# Interface edits in a minibinder against an Rrf2 family regulator

The starting design was a helical minibinder of 74 residues, modelled against an Rrf2 family transcriptional regulator from Bacteria candidate phyla.

Target sequence: MQSIFRVSARAHLGVILMAKLSESHATGEYTALRDVADAMSLSEGYMEEIAASLKAHHLVIGKTGPKGGYRLARNPKTISAEDILIALEGPVELVDCQTGTASCPVSHLCHSKHLWFFLQEHIRDALRQKTLADICAIRLSP

Starting design: SLEEFFKELAKEYGKDFEEGEKALEEFLEEHPELSKEERKLLKYLFKIMIILGPEEFEKFLEEFLKAMEEAEKN

Backbone model:
């Protein structure tokens, strides 16, 4: 049995990190990963791995040195839920036809794959419309 | 139903994340008739719920289910 806690933990911690960085966005100050890791009782090393993924997808900016840490790369109103999902888990792909067997000449005629491709694109569009600011407003409300 | 499952899961989100994952795993085991694509969809919906939080996910789920119904009629 494959543990799903590892996948869930990555998404959960990544969103918490983004929300924490969103709190200090207006000041432009960097947040030390140690401060976030302590709040979650996790090692700084694990938080660094998550931050590296977010940095690789241009959602955060890192800075070294005594005042170093991470900050959002842009306004939370411009960071979509899709951006966060892609950085943490990869893009939504419900069908495999487009990757390994994209050379199949009849793939576009397959009714079930047409449905799943439509649903895949609907999900992507819906996630683009939700922002980190929307997510943070809900999570920060009592 | 699938809608009811995720609505219940969203209500419980935030207190015990591990129990939500276990509930999804049990649901998948109880429904061996689900296709590969359906299983992927359920796993993505769970990840999306984690990212959006329960309130935004409920709105997302309602719109997604409407889109799914429209797609099945075509």

Binder helix 3 formed the centre of the interface, running from target W116 and the P91–D96 loop to a nonpolar patch around V15, L85 and L127. Helix 4 lay along target F118–K130, and helix 2 covered target I4–H12. All structures and binding outcomes here were computed, and none was measured.

Each variant was made from, and compared with, the best design so far, called the reference. Edits always refer to binder residues.

## Variant 1

E38V, L52W, E56Y and K59Y were combined. E38 had touched target W116, L52 had lain against target L127 and K130, and E56 had formed a salt bridge with that lysine. The variant was predicted to bind worse. W52 reached target V15, A81 and I135, the salt bridge disappeared and the binder shifted, possibly to accommodate the bulky indole.

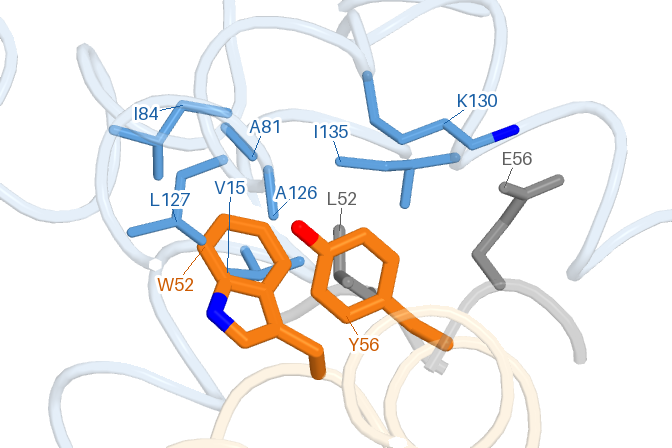
L52W and E56Y are shown with old side chains in gray, new ones in orange and target residues, including V15, L127 and K130, in blue. Dashes in these pictures mark polar contacts in a single prediction; some don't hold up in repeat predictions, and the text doesn't count them.

## Variant 2

F46Y and E63A changed marginal contacts, I48L a contact with target L127, and F64E a ring resting on target L119, H122 and I123. The predicted effect was strongly negative, and the binder could not be placed reliably. Burying a charge at position 64 was a plausible cause.

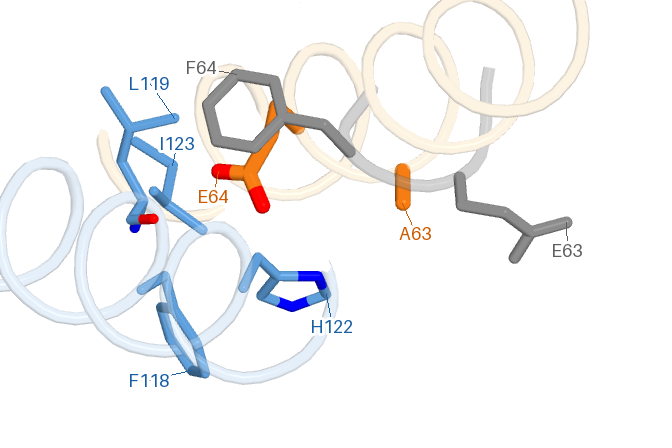
F64E and E63A are shown with target F118, L119, H122 and I123.

## Variant 3

The edits were F17P, A23V, I50V and A71F. F17 and I50 had both touched target S8 and H12, A71 had met target F118, and A23 had no steady partner. The set was expected to help and became the reference. P17 and V50 kept contact with target H12, while F71 spread over target H114, L115 and F118. This broader coverage may have contributed, although no edit was isolated.

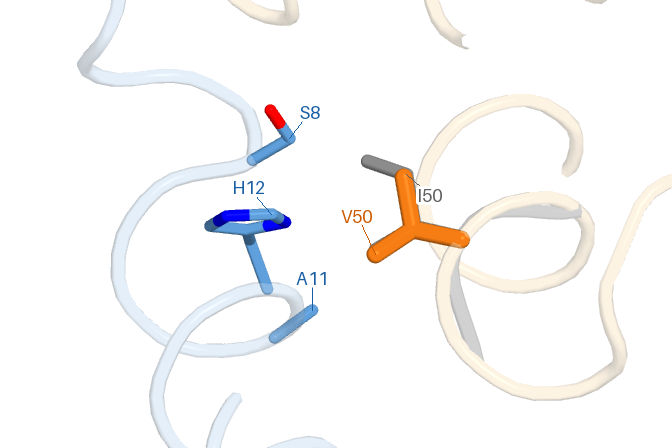
I50V is shown with target S8, A11 and H12.

## Variant 4

Y13L, E18Q, I51L and F71L followed. Y13 had hydrogen-bonded to target H12, E18 had grazed target F5, I51 had met target A11 and L85, and F71 had covered the target's F118 patch. Predicted binding was much worse. L13 left the interface and L71 no longer reached target H114, suggesting weaker anchoring at both ends. L51 still touched target L85.

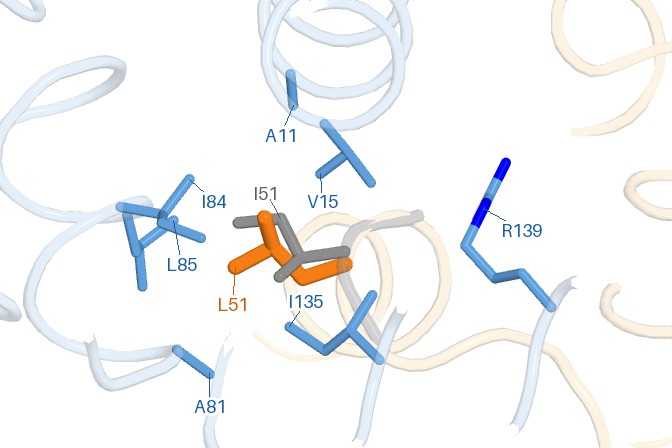
I51L is shown with target A11, V15, L85 and I135.

## Variant 5

P17E, I51A, E56P and F71A replaced residues touching target H12, L85, K130 and F118, respectively. They were expected to hurt greatly, and no dependable binding mode emerged. The alanines probably removed useful nonpolar surface, and proline may have disturbed helix 4.

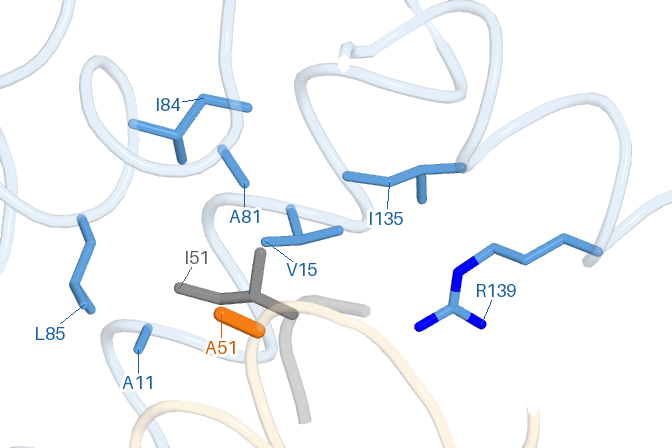
I51A is shown with target A11, V15, L85 and I135.

## Variant 6

L2M and F27Y, both off the interface, accompanied K47L and L52F. K47 had formed a salt bridge with target E89, and L52 had touched target L127 and K130. The variant was predicted to bind better and became the reference. L47 exchanged the salt bridge for contact with target L85, F52 added target A126, and binder Y44 gained a hydrogen bond to the backbone of target E93. Fuller nonpolar packing may have outweighed the lost charge pair.

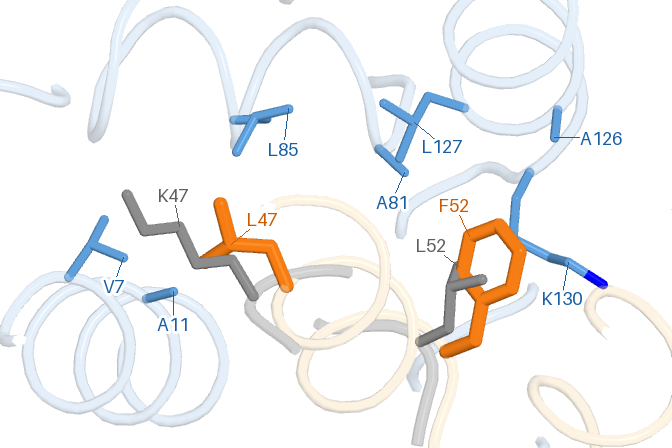
L52F and K47L are shown with target L85, A126, L127 and K130.

## Variant 7

Among D16N, L42Y, F71W and E72M, only the last two replaced contacting residues: F71 on target H114, L115 and F118, and E72 on target L115. The predicted effect was positive, and all four edits were carried forward. W71 kept the same partners, perhaps covering them more fully, while M72 only brushed the target. Binder E25 and K43 gained contacts with target F5 and I4, so the source of the benefit was uncertain.

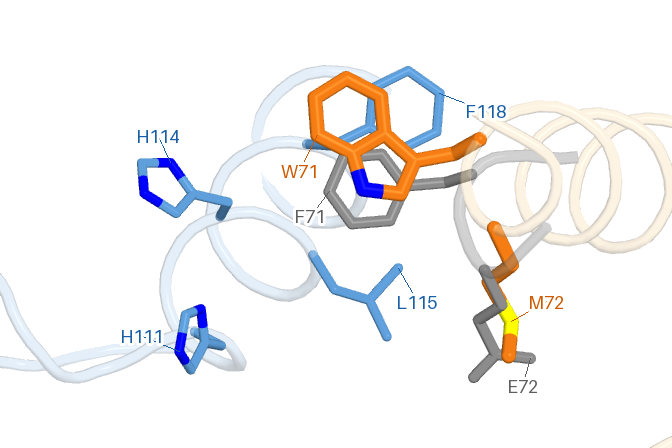
F71W and E72M are shown with target H111, H114, L115 and F118.

## Variant 8

E21L, E37L, K40R and E56V altered four charged residues. E21 had hydrogen-bonded to target S8, E37 had touched target W116, and K40 and E56 had paired with target D96 and K130. The combination was expected to hurt. All four positions stayed in contact, but the hydrogen bond and both salt bridges vanished, which likely explained the decline.

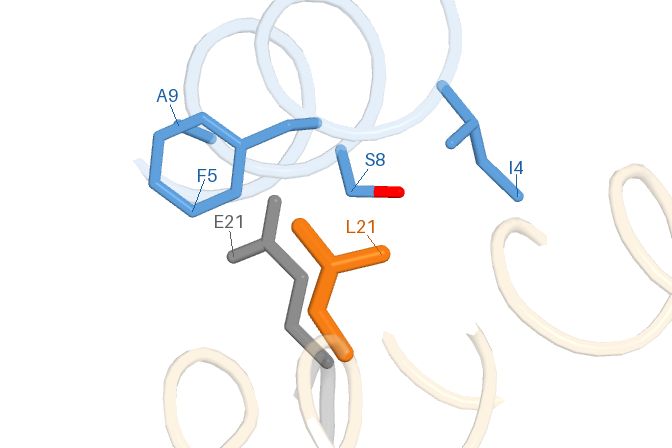
E21L is shown with target I4, F5, S8 and A9.

## Variant 9

F52A and E56D changed the residues beside target L127, K130 and I138, while E63Q and M72G changed glancing contacts. The variant was predicted to bind far worse. D56 kept the salt bridge, but A52 lost target L127, probably leaving a gap where the ring had been.

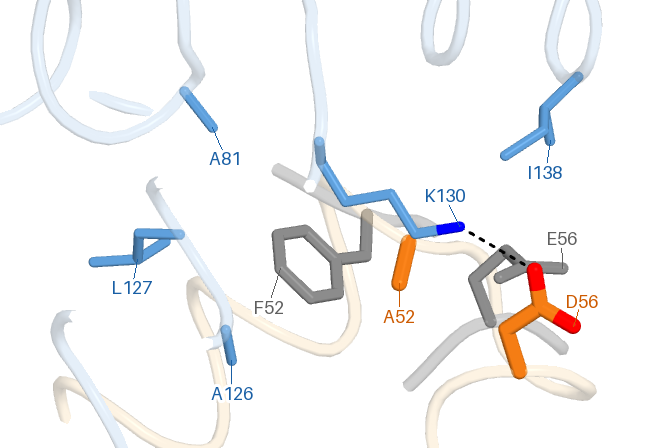
F52A and E56D are shown with target L127, K130 and I138.

## Variant 10

E37D and F46Y altered contacts with target W116 and S8, and I48R and F64Q replaced two residues touching target I123. The predicted effect was large and negative, with no trustworthy placement of the binder. Charged or polar groups presumably suited the nonpolar surface around I123 poorly.

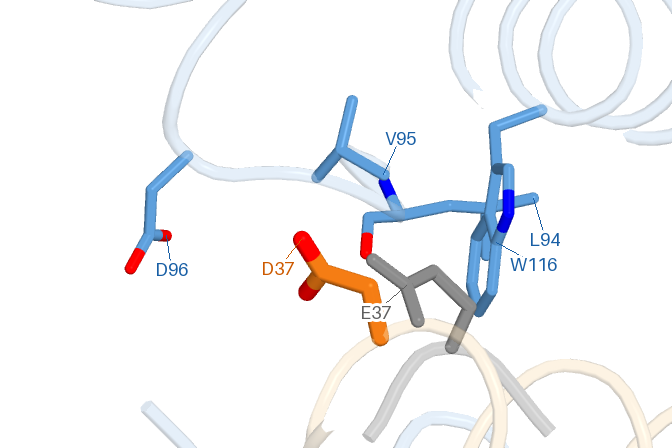
E37D is shown with target L94, V95, D96 and W116.

## Variant 11

E21H and K40T replaced the polar partners of target S8 and D96. I51M changed the residue set against target V15, L85 and I135, and F64L the ring on target L119, H122 and I123. Binding was predicted to worsen. Both polar bonds were lost, M51 retained only target V15, and L64 missed target I123. Nonpolar character without the matching shape seemed insufficient, though the polar losses could also have been responsible.

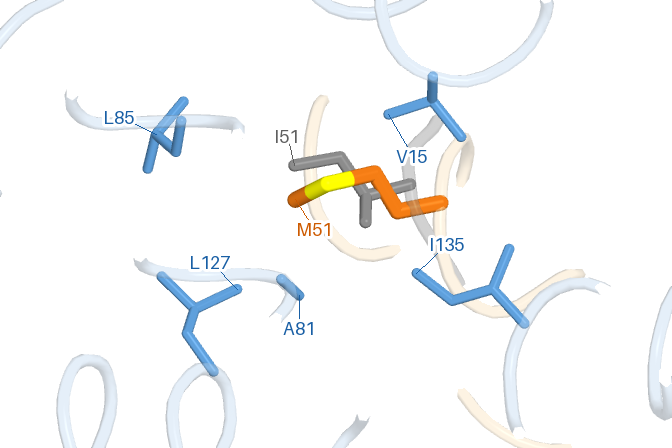
I51M is shown with target V15, L85 and I135.

## Variant 12

E37Q and M72A changed residues near target W116 and L115. V50I and W71A restored starting residues opposite target H12 and F118. Together they were expected to hurt. I50 regained target S8 and Q37 added target D96, but A71 lost target H114 and L115, and binder K36 lost its salt bridge. Removal of the large ring was one likely cost.

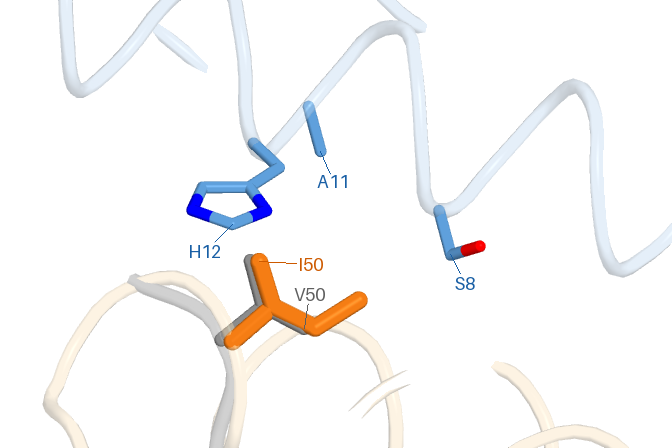
V50I is shown with target S8, A11 and H12.

## Variant 13

E21K, E38I, L47F and F64H replaced residues touching target S8, W116, L85 and I123, respectively. The variant was predicted to bind much worse. The binder shifted, F47 extended to target V15 and L127, K21 lost the hydrogen bond, and H64 held only target H122. Crowding at 47 and reduced packing at 64 were both plausible causes.

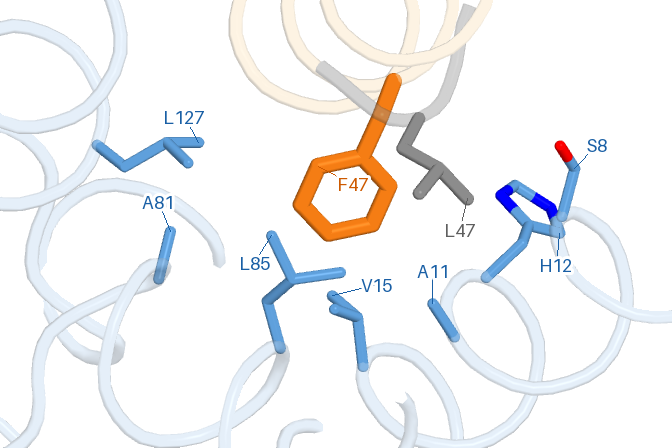
L47F is shown with target A11, V15, L85 and L127.

## Variant 14

The edits were E21K, E37Q, K43D and E56M, at residues that had engaged target S8, W116, I4 and K130, in that order. The predicted effect was negative. Q37 and D43 still touched the target, but K21 and M56 had no stable partners, again suggesting that the glutamates at 21 and 56 were useful.

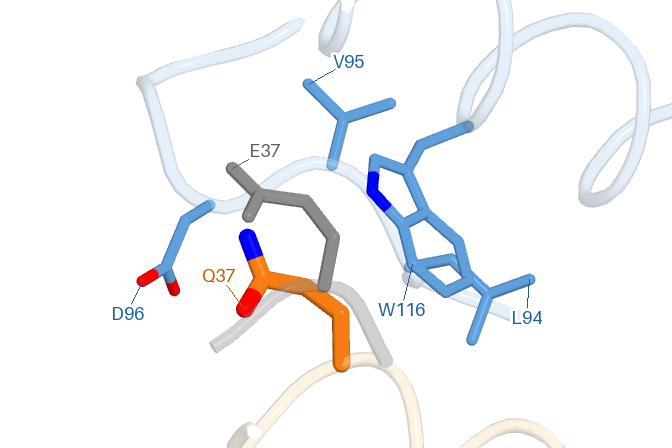
E37Q is shown with target L94, V95, D96 and W116.

## Variant 15

E25G removed a side chain touching target F5, while E37D, L47M and E56D made conservative changes opposite target W116, L85 and K130. The set was expected to hurt. G25 lost its contact, but the others kept theirs and M47 added target E89. The contacts explained little, although glycine may have loosened helix 2.

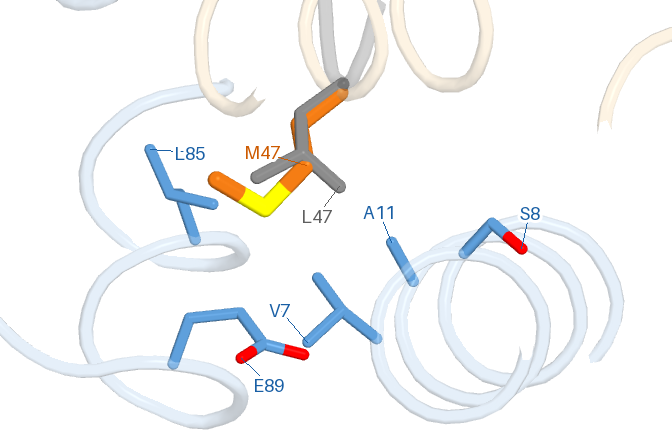
L47M is shown with target V7, L85 and E89.

## Variant 16

Y13F, E25K, L47Y and F64N changed the partners of target H12, F5, L85 and I123, respectively. Predicted binding fell sharply. F13 touched target H12 without a hydrogen bond, K25 disengaged, and Y47 lost target V7 while gaining A11 and E89. N64 hydrogen-bonded to target H122 but gave up L119 and I123, probably a poor exchange.

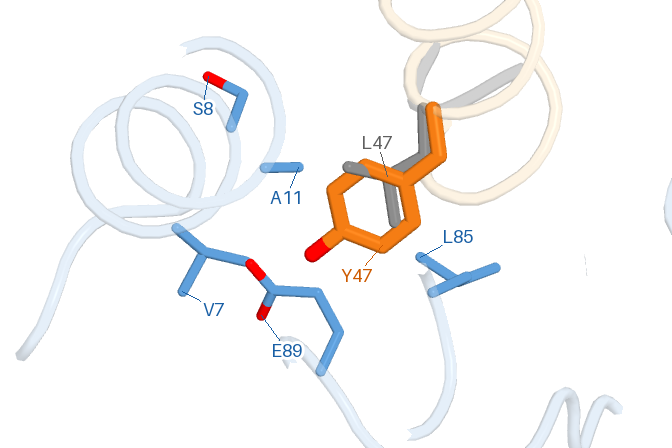
L47Y is shown with target V7, A11, L85 and E89.

## The final design

Variant 7 was the best overall. It was predicted to bind far better than the start, with a confidently modelled interface. It carried F17P, A23V and I50V from variant 3; L2M, F27Y, K47L and L52F from variant 6; and D16N, L42Y, E72M and A71W (by way of phenylalanine).

Final sequence: SMEEFFKELAKEYGKNPEEGEKVLEEYLEEHPELSKEERKLYKYLFLIMVIFGPEEFEKFLEEFLKAMEEWMKN

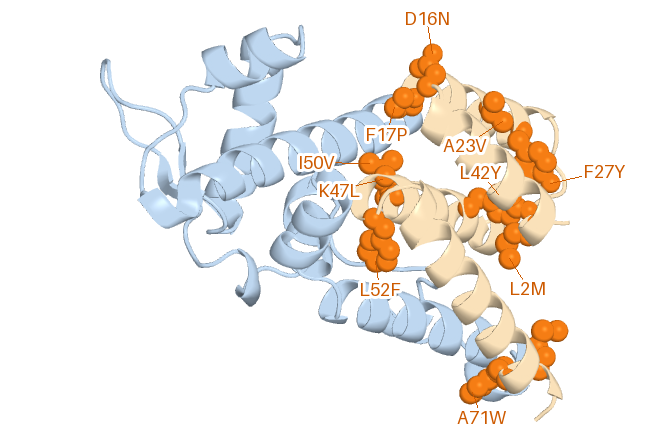
The final complex is shown with the target in pale blue, the binder in pale orange and side chains that differ from the start as orange spheres.

## What this target wants from a binder

Because edits came in groups, preferences at single positions were inferences. The predictions favored a closely fitted nonpolar core: binder L47 and I51 against target L85, I48 and F64 against target I123, and F52 against target L127. They also favored a large aromatic at binder position 71, covering target H114, L115 and F118.

Around that core, they favored keeping hydrogen bonds from binder Y13 and E21 to target H12 and S8, and salt bridges from binder K36 and K40 to target D96 and from binder E56 to target K130. Binder Y44 bonded to the target's loop backbone, but was never varied.

The predictions argued against polar or charged residues at binder positions 48 and 64, alanine at 51, 52 or 71, aromatic rings at 47, tryptophan at 52, and replacing the glutamates at 21 and 56.